Side-chain substitutions in a minibinder against a DUF3168 protein

The target is a DUF3168 domain-containing protein from Alphaproteobacteria, possibly a single domain of it, with the sequence: MTAVLRLDAVRERVEALVPDLAGRLGNAGDFANLVERNQLPQVTPAGYVVPGGLRGLAADAATGLFRQHFQEIVSVVLVCRVAGDPLHARAIDAATPLVRATLEAVLGWAPDDAIGVFELVQAELVGAKDSALVFQIDFALNDQLRITVS

The starting design is a 94-residue minibinder with the sequence: DDFFDDADEEEKEKEFQRLREMMQEFRKMYRKYLEASGDSEKAKKLAEELFEFAKRLLVFYLKIYEKYGDDFEKFGFGFAPEVLRIYFLLFFRQ

A model of the two together, with the target as the first chain:
């Protein structure tokens, strides 16, 4: 069954191809719990795969078949912490290969039967505090949903 | 019994409508926060309000995703990336 949202596919791919993140990526529910508690993970590296939404693009209704092009956004949040690192120099050094490996794992890859591949929207350091760095990496997949009459 | 199926679809539409309404309110609050940039006390109070709202919005959004993931095409583009970035911006200012 082809899922519209490829969150689990992205999590599984990153964990398979980035050894330091194997078993370290939480799902949307894990992230919701983190948000509710105003927390960052204490044990790092850690991350979360977060749904970024769908954007409808061109649609076509020829011959009783409806085709909707859409773009799916998937965000990967990565957290890296190094104790005793108030300038974050060591955390940055630890995070750089993780961010690179995550980009290399996802960019150019087509999950399942998607018609497009994941592209980078933005990778950004979104915060640094108390020896923790948080990166947000936003990927976009251009895909198509086909709906037959019935 | 088709009656229960109809009730489930009605509830789903209400929850997606609530999400759209929260998104509209978030955008209004974010605009007010940005407009207060020259008044540090006003901006601080608006940032606190925006942060608490962003948390509720993110949690609700993620719960709706878990509940209705395969019907997620009704969600607007750019919602979670921008909200997520603003959430972290405010989180790190706390």
């Amino acid at each position: 069954m082809t899922a519209v949202l490829r969150l689990d596919a992205v999590r599984e791919r990153v964990e398979a191809l980035v050894p330091d993140l194997a078993g370290r990526l939480g799902n949307a529910g894990d992230f919701a719990n983190l948000v509710e508690r105003n927390q960052l993970p204490q044990v790092t590296p850690a991350g979360y795969v977060v749904p970024g939404g769908l954007r409808g693009l061109a649609a076509d209704a020829a011959t009783g078949l409806f085709r909707q092009h859409f773009q799916e956004i998937v965000s990967v949040v990565l957290v890296c912490r190094v104790a005793g690192d108030p300038l974050h120099a060591r955390a940055i050094d630890a995070a750089t290969p993780l961010v690179r490996a995550t980009l290399e794992a996802v960019l150019g890859w087509a999950p399942d039967d998607a018609i497009g591949v994941f592209e980078l929207v933005q990778a950004e350091l979104v915060g640094a505090k108390d020896s923790a760095l948080v990166f947000q990496i936003d990927f976009a997949l251009n895909d198509q949903l086909r709906i037959t009459v019935s | 019994d088709d009656f229960f199926d109809d009730a489930d679809e009605e509830e789903k539409e209400k929850e997606f409508q609530r999400l759209r309404e929260m998104m509209q309110e978030f955008r209004k609050m974010y605009r007010k926060y940005l407009e207060a940039s020259g008044d540090s006390e006003k901006a601080k109070k608006l940032a606190e309000e925006l942060f608490e709202f962003a948390k509720r919005l993110l949690v609700f959004y993620l719960k709706i995703y878990e509940k209705y993931g395969d019907d997620f095409e009704k969600f607007g583009f750019g919602f979670a990336p921008e909200v997520l970035r603003i959430y972290f911006l405010l989180f790190f200012r706390q």

The site combines a target helix bearing Phe31, Val35 and Glu36, the following loop with Asn38 and Leu40, and strands that include Pro51 to Leu54 and Val126 to Asp138. The binder's second helix lies against the target helix and Pro51, its third meets Leu54, and its fourth spans the strands and reaches the loop. All structures here are models, so every effect on binding is a prediction and not a measurement. Each variant is made from, and compared with, the best design so far, called the working design.

The first variant changes Tyr65 to Phe in the binder's second helix, where the tyrosine rests on the target's Leu5, Leu7, Ala28 and Pro51. Predicted binding stays put, and the starting design is retained. Phenylalanine keeps all these partners except Ala28, which suggests that the ring matters more than its hydroxyl.

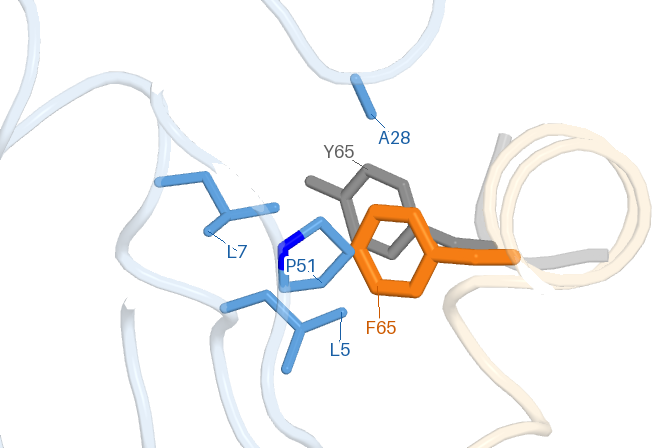
Tyr65 to Phe beside target Leu5, Leu7, Ala28 and Pro51, with the old side chain gray, the new one orange and target residues blue. Here and below, any dashes link polar atoms that lie close in one sampled model; the text follows the consensus of the predictions, so the two can differ.

In the fourth helix, Phe91 to Asn replaces a ring that lies against the target's Asn38 and Leu40. The substitution reduces predicted binding. The variant cannot be placed reliably on the target, so its contacts are unknown, although a small amide would probably cover Leu40 poorly.

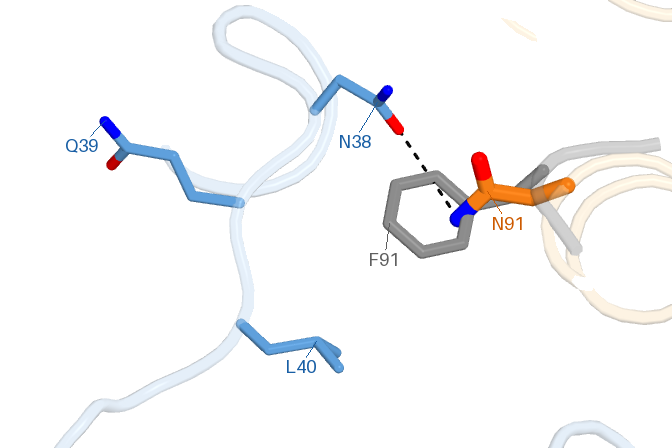
Phe91 to Asn, with target Asn38, Gln39 and Leu40.

Tyr65 to His returns to the binder ring seated among the target's Leu5, Leu7, Ala28 and Pro51. This variant is predicted to bind more weakly than the working design. Histidine reaches only Leu5 and Pro51, and the backbone hydrogen bond from binder Phe77 to target Leu54 disappears. Since phenylalanine is tolerated, this nonpolar patch seems to prefer a larger, less polar ring.

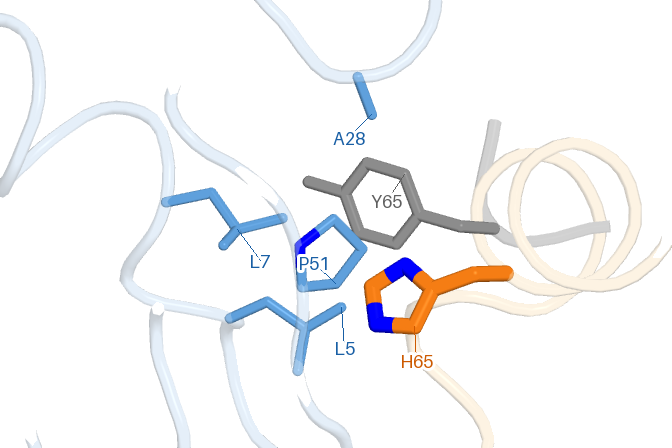
Tyr65 to His, with target Leu5, Leu7, Ala28 and Pro51.

Leu58 to Met alters a second-helix residue that sits against the target's Val35. The binder carrying it shows a predicted loss of affinity. Methionine additionally reaches target Phe31, but binder Tyr61 loses its hydrogen bond to the backbone of target Pro51. The longer chain may disturb the fit of its neighbors.

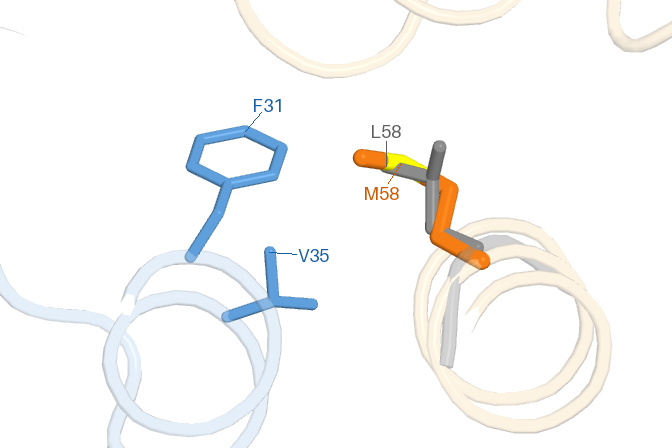
Leu58 to Met, with target Phe31 and Val35.

Phe51 to Ile, also in the second helix, replaces a ring that only grazes the target's Asn38. The computed verdict is an impaired binder. Isoleucine makes no lasting contact with the target, and binder Lys55 loses its hold on Asn38. A short side chain that branches close to the backbone may be unable to reach this loop, and is also less suited to a helix.

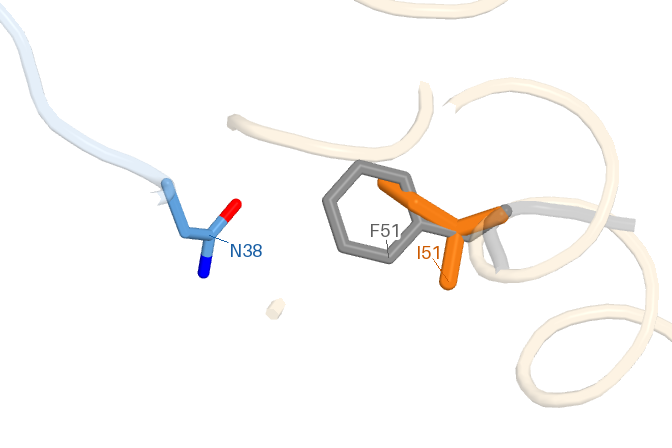
Phe51 to Ile, with target Asn38.

Leu58 to Phe puts a ring in place of the binder leucine that meets target Val35. The predicted effect on binding is a reduction. Phenylalanine touches the target's Phe31 and Val50 as well as Val35, so the contacts alone do not explain the result. As with methionine, wider reach may come at the cost of a snug fit.

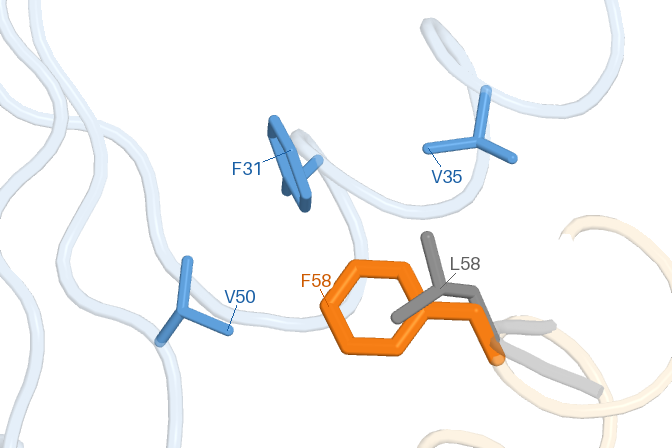
Leu58 to Phe, with target Phe31, Val35 and Val50.

Leu58 to His exchanges the same partner of target Val35 for a polar ring. Predicted binding goes down. No dependable bound arrangement emerges, which leaves the cause uncertain. With all three replacements faring worse, the position appears to need both the shape and the nonpolar character of leucine.

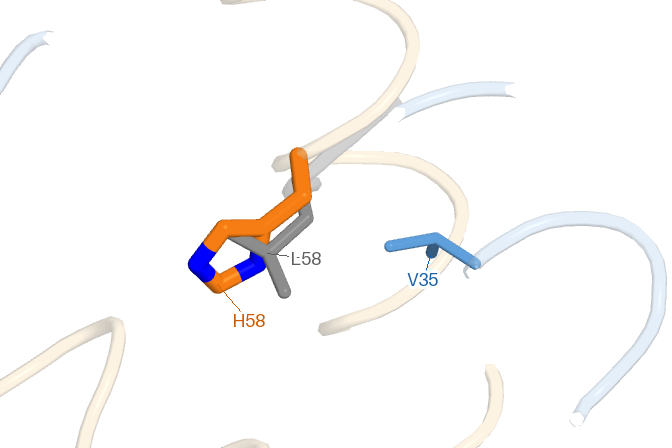
Leu58 to His, with target Val35.

In the third helix, Phe75 to Asn removes a ring that just brushes the target's Leu54. This lowers the expected affinity. Asparagine has no persistent target partner, and new contacts from binder Glu73 to target Ala3 and Val4 do not make up the difference. The phenylalanine may serve mainly to support the binder's own structure.

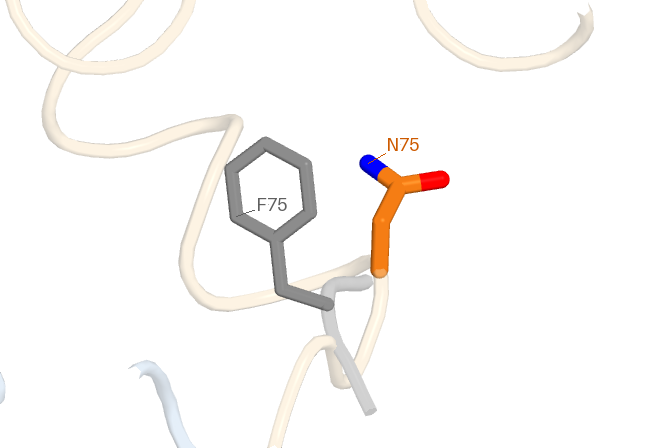
Phe75 to Asn, with no target residue close enough to be drawn.

Lys55 to Arg changes a second-helix residue that leans on the target's Val35 and Asn38 and hydrogen bonds to the latter. Modelled binding is stronger than that of the working design, and this variant takes its place. Arginine stays on Val35 but now bonds to the backbone of target Glu36, while binder Tyr87 gains a hydrogen bond to Asn38 and binder Phe51 settles against it. The guanidinium group plausibly suits the backbone carbonyls exposed at the end of the target helix, leaving Asn38 free for other partners.

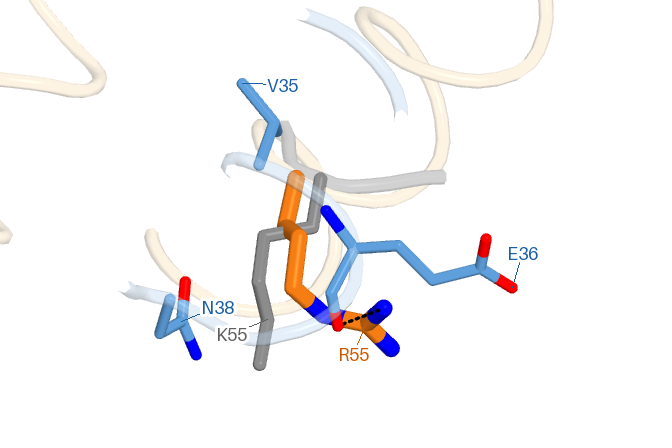
Lys55 to Arg, with target Val35, Glu36 and Asn38.

Leu89 to Lys introduces a charge at a fourth-helix position that has no stable contact with the target. The binder shows a large predicted gain in affinity and becomes the working design, now carrying both Arg55 and Lys89. The lysine forms a salt bridge with target Glu124. The third helix also adjusts: binder Phe72 gains contact with target Pro51 and Gly53, although binder Tyr61 and Phe77 lose hydrogen bonds to that strand. The likeliest source of the gain is that an idle nonpolar side chain gives way to one that complements a nearby acid.

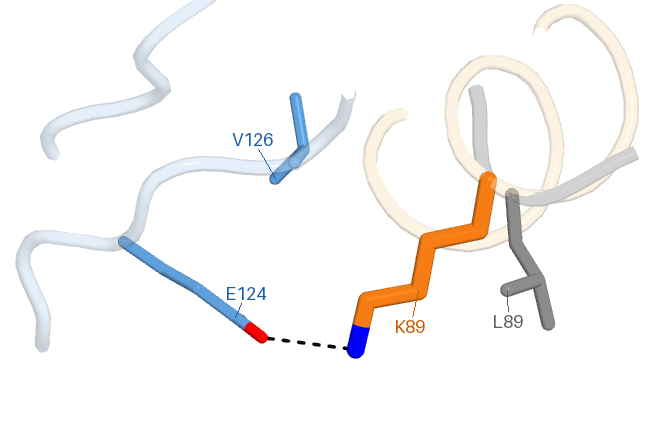
Leu89 to Lys, with target Glu124 and Val126.

Phe92 to Leu shrinks a fourth-helix residue that covers the target's Leu40, Gly127 to Lys129, and Val134. The computed verdict is a severely impaired binder. Leucine still lies on the strands and touches target Val126, but it no longer reaches Leu40. The ring's breadth is probably needed to bridge the loop and the strands.

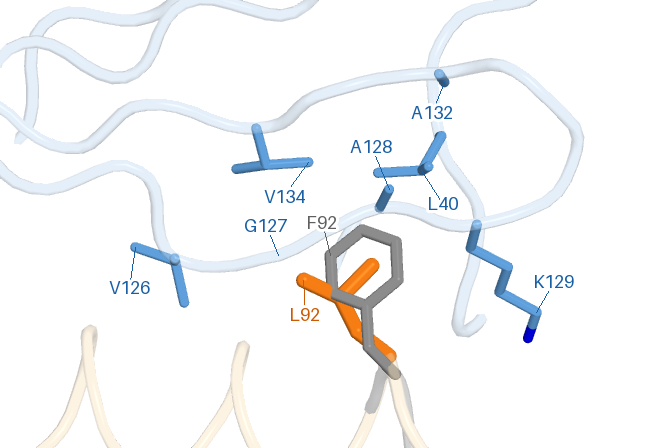
Phe92 to Leu, with target Leu40, Val126 to Lys129, Ala132 and Val134.

Phe51 to Gln revisits the binder ring that now rests on target Asn38. The predicted effect is about neutral, and phenylalanine is kept. Glutamine hydrogen bonds to Asn38, apparently trading one interaction for another of similar worth. Although isoleucine was tried on an earlier design, the comparison suggests that reach or helix compatibility matters more here than hydrophobicity.

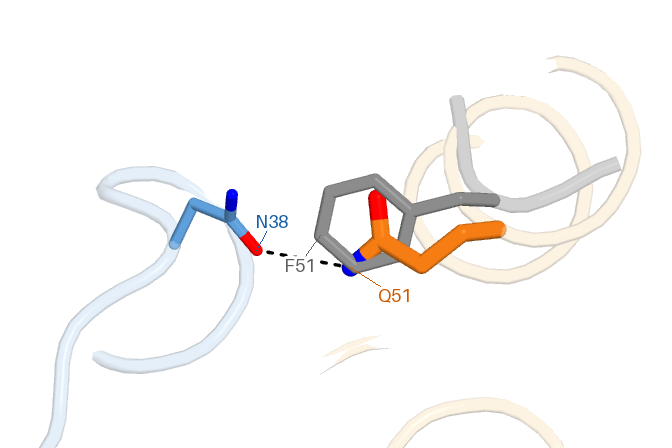
Phe51 to Gln, with target Asn38.

Phe77 to Gly removes a third-helix side chain spread across the target's Leu54, Arg55, Gly56 and Phe70. Predicted binding drops sharply. Glycine only skims target Gly52 to Leu54, and the backbone hydrogen bond between binder Gly76 and Leu54 is lost. Removing the ring probably both uncovers a nonpolar surface and loosens this stretch of the binder.

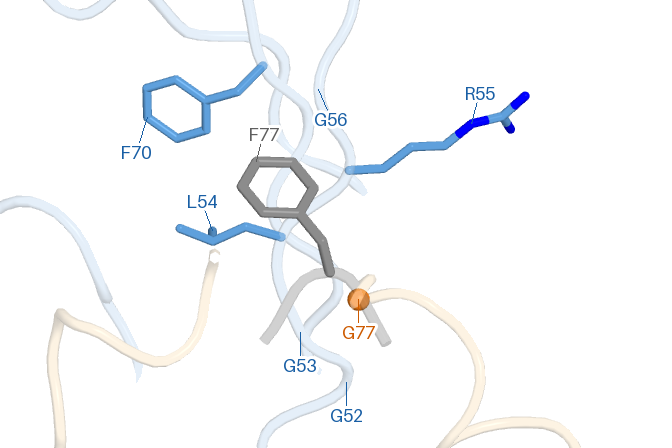
Phe77 to Gly, with target Gly52 to Gly56 and Phe70.

Phe75 to Gln replaces a third-helix ring that, in the current working design, has no regular target partner. The substitution greatly reduces predicted binding. Glutamine finds no partner either, yet binder Phe72 leaves target Pro51 and Gly53, and the salt bridge from binder Lys63 to target Glu36 breaks. Together with the asparagine result, this points to an indirect role for the ring in holding the binder's shape.

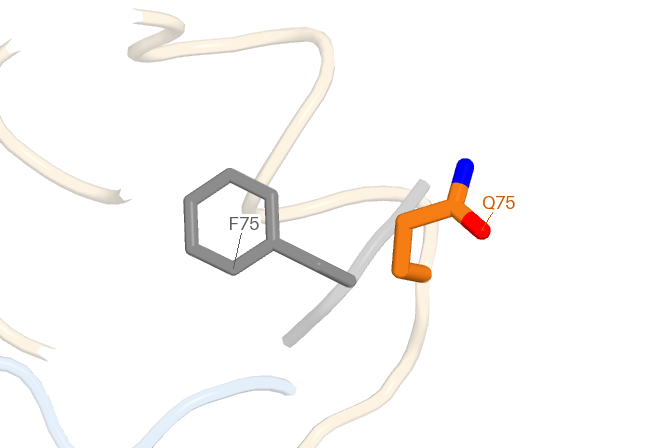
Phe75 to Gln, with no target residue close enough to be drawn.

Phe72 to Pro alters the third-helix residue lying along the target's Pro51, Gly53 and Leu54. Modelled binding is far weaker than that of the working design. Proline touches target Val4 and Leu54, while binder Gly76 loses its backbone bond to Leu54 and binder Phe77 slips off target Leu54 and Arg55. Proline lacks both the broad ring and a backbone amide hydrogen, so lost packing and a distorted helix may each contribute.

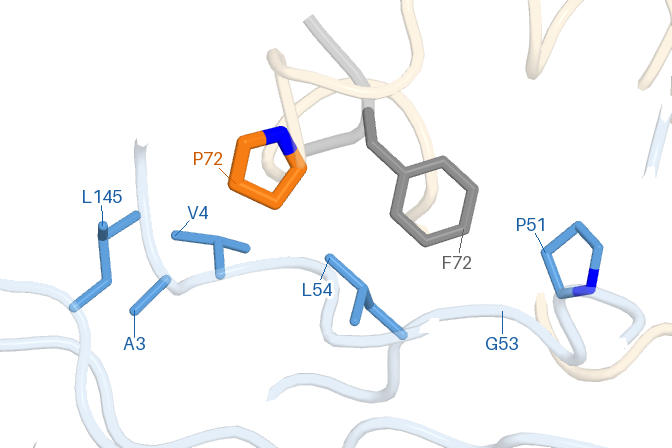
Phe72 to Pro, with target Val4, Pro51, Gly53 and Leu54 among the residues drawn.

Glu66 to Leu removes a charge from the second helix, at a residue that contacts the target's Gly29. The binder shows a predicted loss of affinity. Leucine keeps that contact, but binder Phe72 and Phe77 lose some of their packing on the target strand. The local contacts give no clear explanation, though glutamate may better suit the exposed backbone there, to which it hydrogen bonds in the starting design.

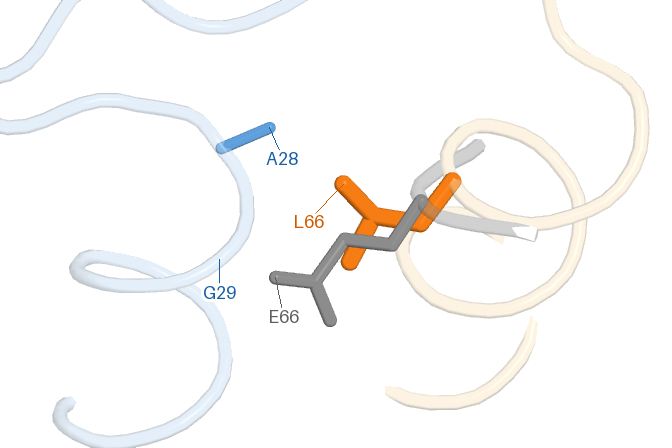
Glu66 to Leu, with target Ala28 and Gly29.

Gly78 to Asp adds a side chain at a third-helix position with no sustained target contact. The computed verdict is a much poorer binder. Aspartate forms a salt bridge with the target's Arg55, but binder Phe72 comes away from target Pro51, Gly53 and Leu54. Glycine may permit a backbone shape or close approach that is worth more than the new charge pair.

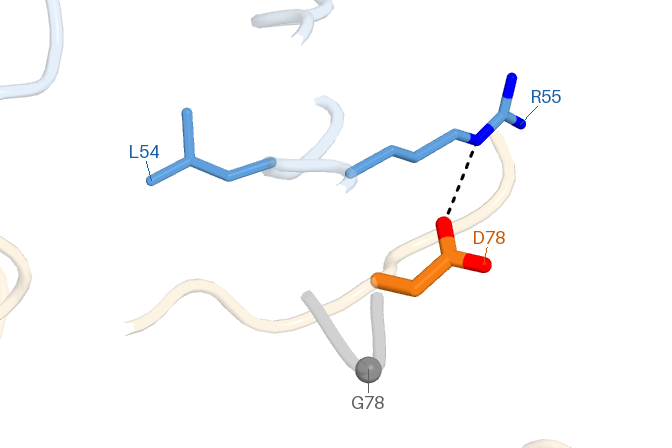
Gly78 to Asp, with target Leu54 and Arg55.

The best design overall carries Lys55 to Arg and Leu89 to Lys, and is predicted to bind far better than the starting design, with a confidently modelled interface. Its sequence is: DDFFDDADEEEKEKEFQRLREMMQEFRKMYRKYLEASGDSEKAKKLAEELFEFARRLLVFYLKIYEKYGDDFEKFGFGFAPEVLRIYFKLFFRQ

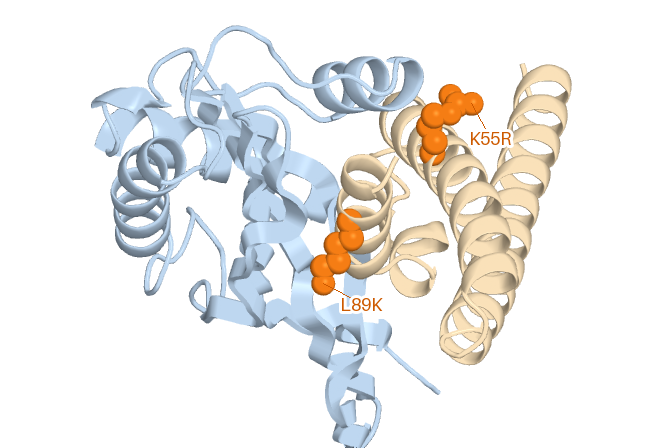
The final complex, with the target pale blue, the binder pale orange and the side chains that differ from the start shown as orange spheres.

Against this target, the predictions favor a broad nonpolar interface with well-placed positive charges at its edges. On the binder, they favor phenylalanine at 72 and 77 over the target's Pro51 to Gly56 strand, and at 91 and 92 around its Leu40. Binder position 65 takes tyrosine or phenylalanine, 58 prefers leucine against target Val35, and 51 accepts phenylalanine or glutamine beside target Asn38. Binder Leu62, Leu84 and Phe88 also lie in the nonpolar interface, and binder Arg85 pairs with target Glu124 and Asp138, but these positions are untested. The predicted gains come from arginine at binder position 55, bonding to the backbone of target Glu36, and above all from lysine at 89, opposite target Glu124.

The predictions argue against trimming the interface rings, substituting the binder's Leu58, placing proline at 72 or making Glu66 nonpolar. They also favor keeping the binder's Phe75 and Gly78, which make little direct contact but appear to support the fit. An added contact, even a salt bridge, seems to help only when the surrounding packing survives it.